The target is the flagellar protein FlhE from Aeromonadaceae.

Target sequence: MRGWLLLLTLFPVAEIRAAAGSWIVNAPAMQVAVPGRQYLSAELAVPESVTLADRRLVSLSWRYQVPPGRRLQAWLCQGVFCMVLPGERGSRQTGLPTDVSRPWQFRFELPPGERQAVRVQGLQLIVNYL

Starting minibinder sequence: MSPYEVMKQQIEYNEEMLEELVEILEEEGTEKGQEFIEAYEKLKEVAESGEYDEEDEETYDKLMDLFAEFYDLLQ

All structures and outcomes described here are model predictions, not experimental measurements.

## Mutant 1: p.Gln9Met

Gln9, in the binder's first helix, rests against target Val84. With methionine here, the design ranks better and becomes the reference. Met9 keeps Val84 and also reaches target Gln73 and Trp75, although binder Met1 loses its own contact with Val84. A flexible, nonpolar side chain probably suits this strand surface better than an amide.

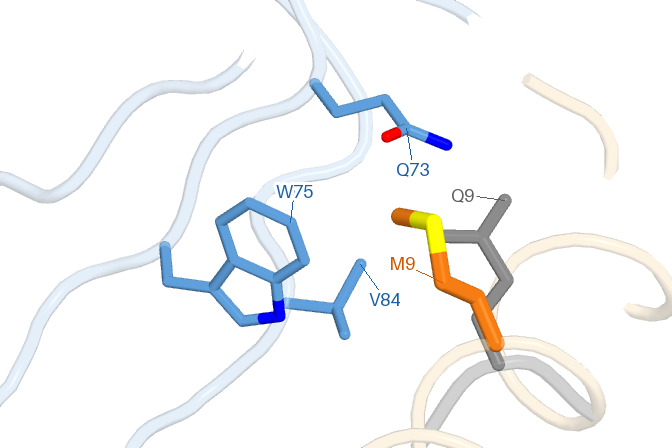
The p.Gln9Met site beside target Gln73, Trp75 and Val84, with the old side chain gray, the new one orange and target residues blue. In every panel, a dashed line is a polar contact in that particular model; the text follows the consensus of the predictions, so the two can differ.

## Mutant 2: p.Met64Gly

Met64, in the binder's third helix, only grazes target Phe81, Arg92 and Gly95. The mutant ranks far worse, and the reference stays. No reliable binding pose emerges. Such light contacts hardly explain the loss, but glycine favors helices poorly and may also leave a gap in the binder's own packing.

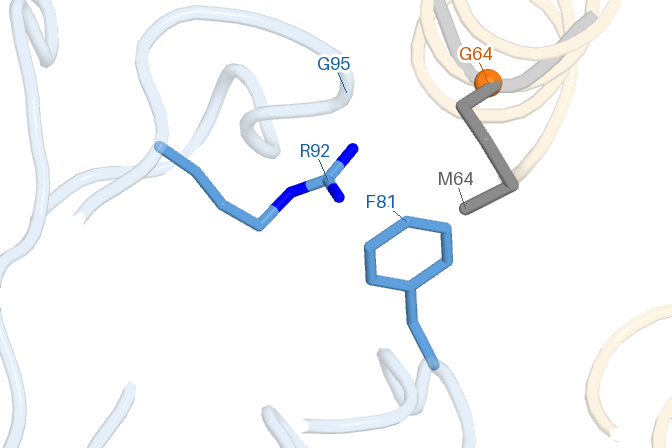
The p.Met64Gly mutant overlaid on the reference pose, near target Phe81, Arg92 and Gly95.

## Mutant 3: p.Tyr13Glu

In helix 1, binder Tyr13 lies against target Trp75 and Cys82 and hydrogen-bonds to target Arg107. The ranking is essentially unchanged, so tyrosine is kept. Glu13 still touches Trp75, gives up Cys82 and forms a salt bridge with Arg107. The charge pair may roughly compensate for the lost ring packing.

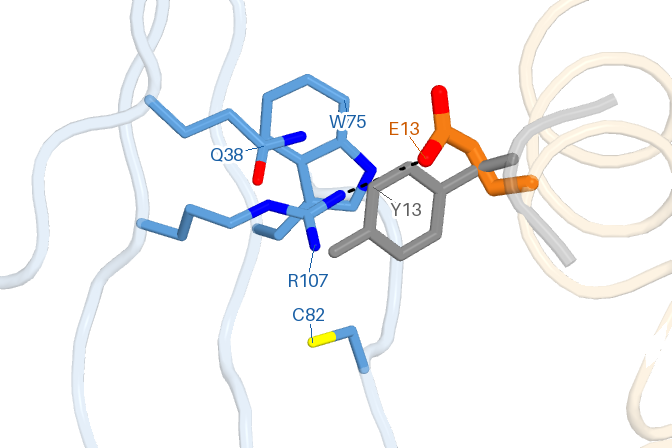
The p.Tyr13Glu site with target Gln38, Trp75, Cys82 and Arg107.

## Mutant 4: p.Met9Tyr + p.Asp61Gln

Binder Met9 covers target Gln73, Trp75 and Val84, while Asp61 in helix 3 touches target Thr94. Together these mutations are predicted to destabilize the complex greatly, and both are dropped. The binder cannot be placed with confidence. A rigid ring may not fit where methionine bends, but the change at position 61 could also be responsible.

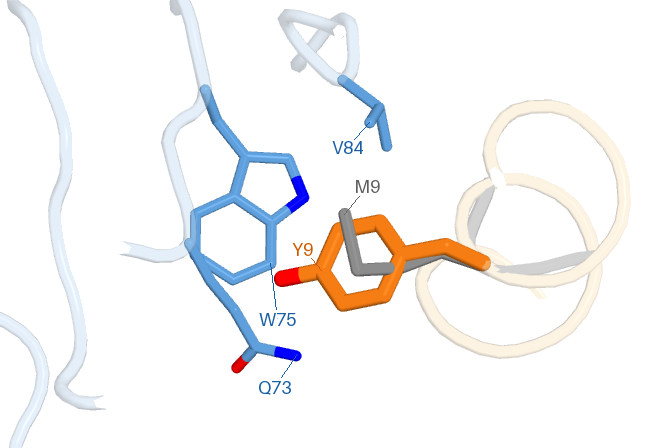
The p.Met9Tyr mutation overlaid on the reference pose, with target Gln73, Trp75 and Val84.

## Mutant 5: p.Phe67Trp

Phe67, in binder helix 3, packs against target Phe81. Tryptophan makes the modelled interaction weaker and is not retained. Trp67 still meets Phe81. Elsewhere, binder Gln75 gains a hydrogen bond to target Arg102, and binder Met1 regains target Val84 but loses its backbone hydrogen bond to Pro86. The larger ring finds no new partner and may nudge the binder out of position.

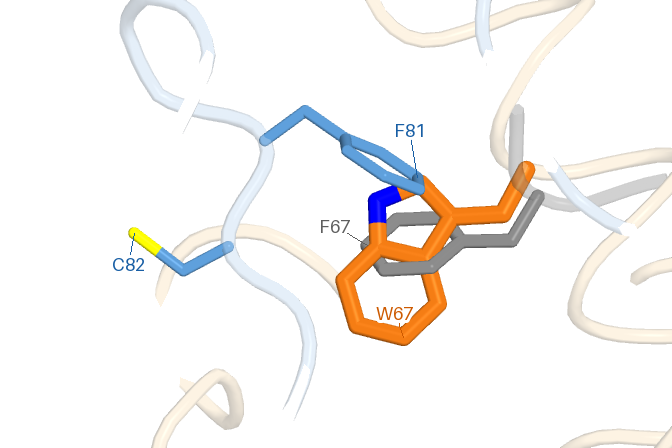
The p.Phe67Trp site beside target Phe81 and Cys82.

## Mutant 6: p.Met17Ile + p.Ala68Ser

Binder Met17, in helix 1, brushes target Val80, and Ala68, in helix 3, sits against target Phe81 and Gly95. This pair ranks far worse, leaving the reference in place.

Ile17 now packs against Val80. Ser68 leaves Phe81, keeps Gly95, and touches target Leu96 with a hydrogen bond to its backbone. Binder Asn14 and Tyr71 also gain hydrogen bonds to the target backbone, so the contacts do not readily explain the drop. Both new residues favor helices less than the old ones, which may contribute.

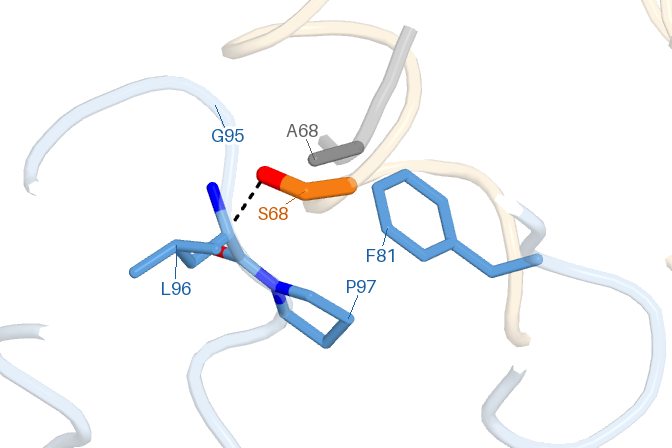
The p.Ala68Ser site among target Phe81, Gly95, Leu96 and Pro97.

## Mutant 7: p.Met1Gln

Met1, in the binder's N-terminal loop, rests on target Pro86 and shares a backbone-to-backbone hydrogen bond with it. The mutation is predicted to destabilize the complex and is set aside. Gln1 still touches Pro86, but the hydrogen bond is gone. A polar side chain may settle less well here, letting the backbone drift.

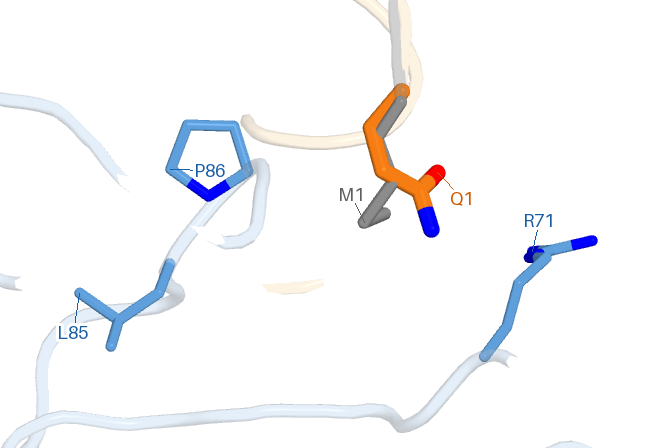
The p.Met1Gln site near target Arg71, Leu85 and Pro86.

## Mutant 8: p.Gln10Phe + p.Tyr13Phe

In helix 1, binder Gln10 hydrogen-bonds to the backbone of target Cys82 and Val84 and packs against Met83 and Val84. Binder Tyr13 contacts target Trp75 and Cys82 and bonds to Arg107. The modelled interaction gets much weaker, and neither mutation is kept.

The prediction yields no dependable pose. Phenylalanine side chains cannot make any of those hydrogen bonds. Losing the grip of Gln10 on the target strand is a plausible cause, though this pair does not isolate it.

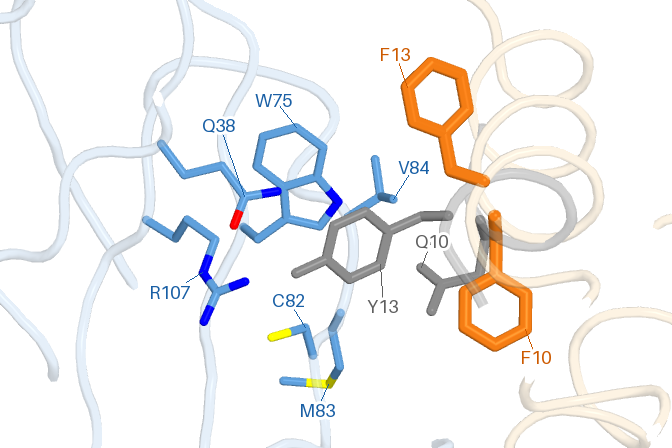
The p.Gln10Phe + p.Tyr13Phe mutant overlaid on the reference pose, with target Trp75, Cys82, Met83, Val84 and Arg107.

## Mutant 9: p.Met1Trp

The binder's terminal Met1 contacts target Pro86 through packing and a backbone hydrogen bond. With tryptophan, the modelled interaction gets stronger, and this mutant becomes the reference.

Trp1 preserves the bond to Pro86, spreads over target Arg71, Leu72, Gln73 and Pro111, and hydrogen-bonds to the Leu72 backbone. Its broad ring, which also carries a hydrogen-bond donor, appears to fill a site that methionine and glutamine leave largely unused.

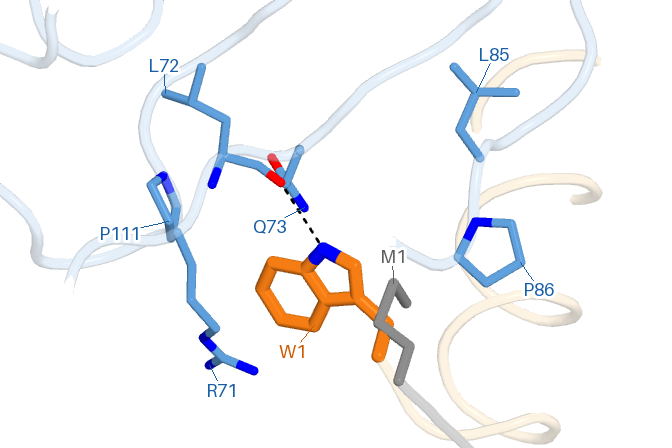
The p.Met1Trp site with target Arg71, Leu72, Gln73, Pro86 and Pro111.

## Mutant 10: p.Tyr13His + p.Met17Ala

In this reference, binder Tyr13 packs against target Trp75, Cys82 and Arg107, and binder Met17 against target Val80. The double mutant ranks better, so both changes carry forward.

His13 keeps Trp75 and hydrogen-bonds to target Gln38, while Ala17 scarcely reaches Val80. In helix 3, binder Met64 gains target Phe81 and Met83, and Ala68 gains target Pro97. Smaller side chains on helix 1 may let helix 3 sit closer, but neither mutation can be credited alone.

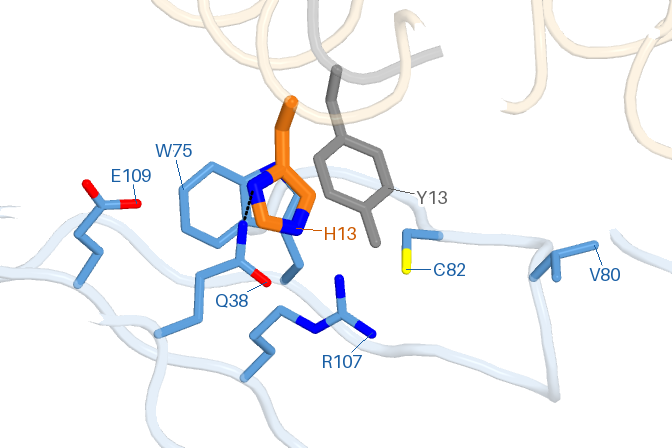
The p.Tyr13His site with target Gln38, Trp75, Cys82 and Arg107.

## Mutant 11: p.Asn14Phe + p.Asp65Tyr

Binder Asn14, in helix 1, and Asp65, in helix 3, hydrogen-bond to the target backbone at Cys82 and Gly95, respectively. The design ranks far worse with these aromatic replacements, which are discarded. No trustworthy pose is found. Bulky rings probably fit poorly where short polar groups approach the backbone, although either mutation could dominate.

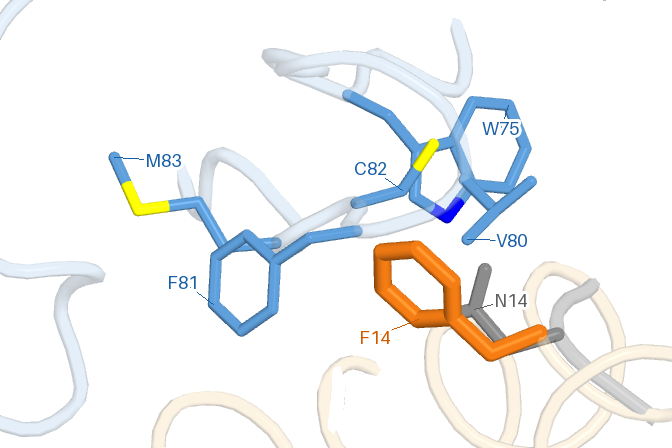
The p.Asn14Phe mutation overlaid on the reference pose, near target Trp75, Phe81, Cys82 and Met83.

## Mutant 12: p.Leu18Phe + p.Tyr71Phe

Binder Leu18, in helix 1, has no consistent target contact. Binder Tyr71, in helix 3, packs against target Val80, Phe81 and Pro97 and hydrogen-bonds to Gln78 and Arg102. The pair is predicted to stabilize the complex and gives a new reference.

Phe71 keeps the packing without the hydrogen bonds, while Phe18 likewise makes no lasting target contact. The tyrosine hydroxyl thus seems dispensable. The contacts do not explain the gain, which could come from a more nonpolar ring at 71 or from Phe18 packing within the binder.

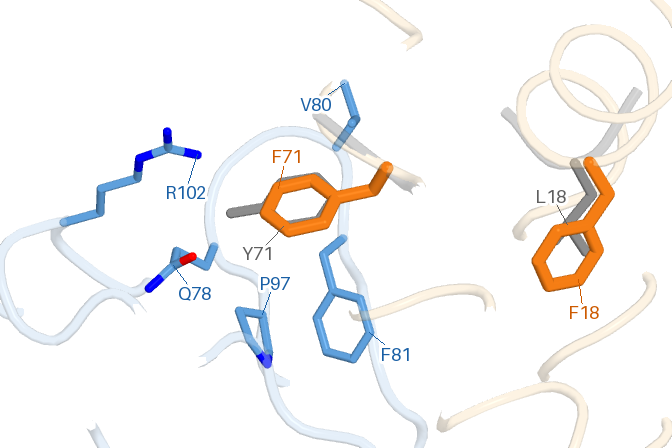
The p.Leu18Phe + p.Tyr71Phe mutant with target Gln78, Val80, Phe81, Pro97 and Arg102.

## Mutant 13: p.Gln10Met + p.Phe71Trp

Binder Gln10 touches target Val84 and bonds to the backbone there and at Cys82, while binder Phe71 lies against target Val80, Phe81 and Pro97. Here the modelled interaction gets far weaker, and the reference stands. The binder's placement becomes uncertain. Methionine cannot replace the amide's hydrogen bonds, and tryptophan may crowd its site, but these effects cannot be separated.

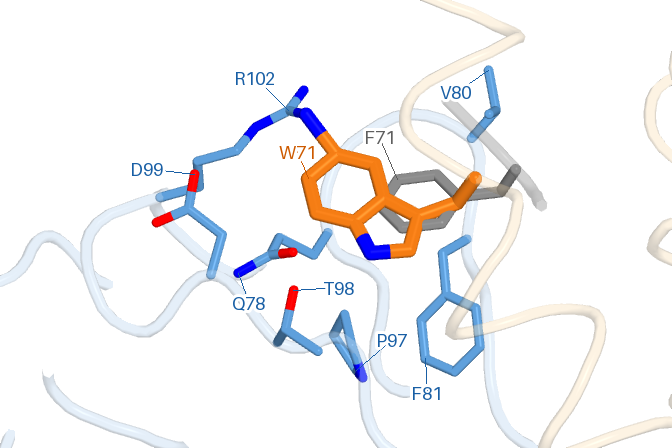
The p.Phe71Trp site near target Val80, Phe81, Pro97 and Arg102.

## Mutant 14: p.Trp1Gln + p.Met9Glu

Binder Trp1 spans target Arg71, Leu72, Gln73, Pro86 and Pro111, with hydrogen bonds to the Leu72 and Pro86 backbone. Binder Met9 covers target Gln73, Trp75 and Val84. A large destabilization is predicted, so both mutations are rejected.

No convincing pose remains. The pair removes the broad terminal ring and puts a charge against a mostly nonpolar patch. Both probably hurt, since glutamine ranked below methionine at each position earlier.

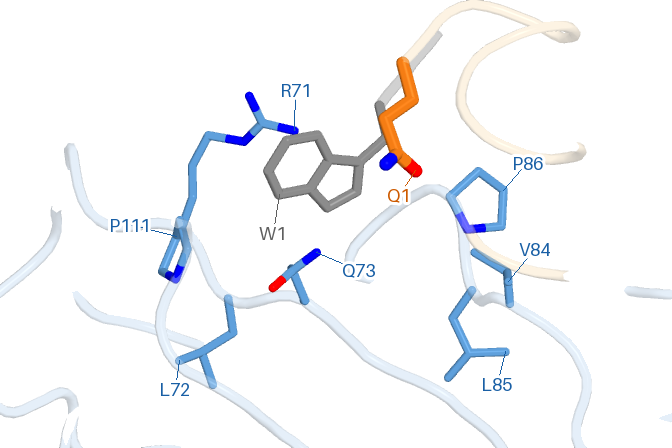
The p.Trp1Gln site with target Arg71, Leu72, Gln73, Pro86 and Pro111.

## Mutant 15: p.Ala68Val

Ala68, in binder helix 3, nestles against target Phe81, Leu96 and Pro97. Valine ranks worse, and alanine stays. Val68 keeps those partners and adds target Gly95, but binder Met64 loses target Met83 and binder Asp65 loses its bond to the Gly95 backbone. The branched side chain probably props the helix away from the target, costing its neighbors their contacts.

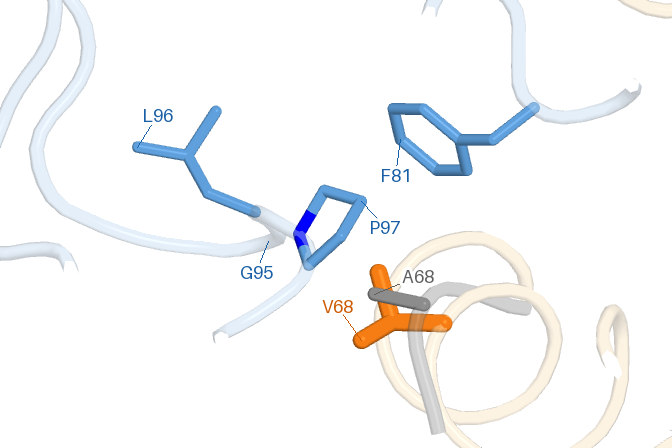
The p.Ala68Val site among target Phe81, Gly95, Leu96 and Pro97.

## Mutant 16: p.Asn14Asp

Asn14, in binder helix 1, hydrogen-bonds to the backbone of target Cys82. Aspartate makes the modelled interaction much weaker and is not adopted.

Asp14 holds no stable target contact, and the pose shifts. Binder Trp1 loses its packing against target Leu72 and its hydrogen bonds to Leu72 and Pro86. Asparagine and aspartate are nearly the same shape, but only asparagine's side chain normally donates hydrogen bonds. A backbone carbonyl probably needs that donor and is poorly matched by a negative charge.

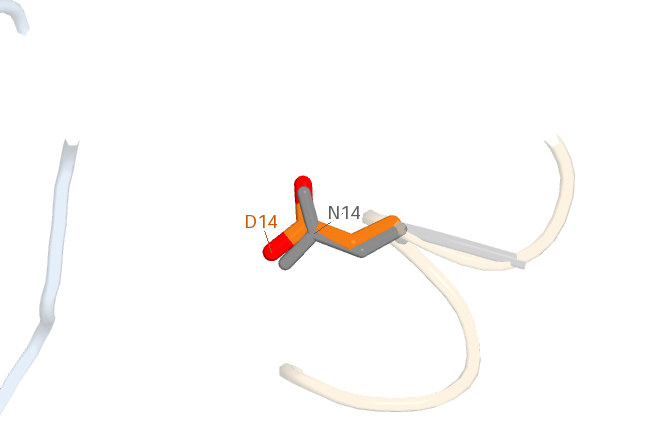
The p.Asn14Asp site, with the reference binder overlaid on the mutant's pose and no target residue close enough to draw.

## The resulting design

The best design overall is mutant 12, which carries p.Met1Trp + p.Gln9Met + p.Tyr13His + p.Met17Ala + p.Leu18Phe + p.Tyr71Phe. It ranks far better than the starting binder, and its interface is predicted with confidence.

Final sequence: WSPYEVMKMQIEHNEEAFEELVEILEEEGTEKGQEFIEAYEKLKEVAESGEYDEEDEETYDKLMDLFAEFFDLLQ

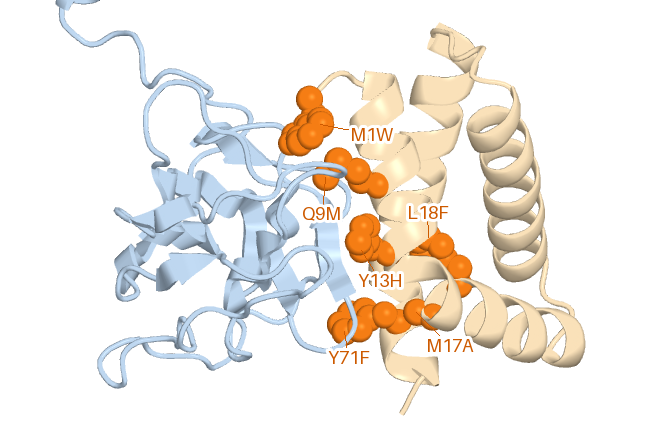
The whole final complex, with the target pale blue, the binder pale orange and side chains that differ from the start as orange spheres.

## What FlhE wants from a binder

At the binder's N terminus, the predictions favor tryptophan at position 1, spread between target Arg71 and Pro111 and anchored at Pro86. In helix 1, they favor nonpolar Val6 and Met9 around target Val84, with Met9 reaching Trp75. The amides of Gln10 and Asn14 hold the target backbone at Cys82 and Val84. The evidence is clearest for Asn14, since Gln10 was only changed in pairs. Position 13 is more tolerant, with histidine favored alongside alanine at 17.

In helix 3, the predictions favor nonpolar packing around target Phe81: methionine at 64, phenylalanine at 67 and 71, and a small alanine at 68. Binder Leu74 extends this surface to target Val80. Binder Asp65 bonds to the target's Gly95 backbone, and binder Asp72 forms a salt bridge with target Arg102.

Among single changes, the predictions argue against glutamine at 1, aspartate at 14, glycine at 64, tryptophan at 67 and valine at 68. Paired changes also suggest avoiding nonpolar replacements for either amide, and tyrosine or glutamate at 9.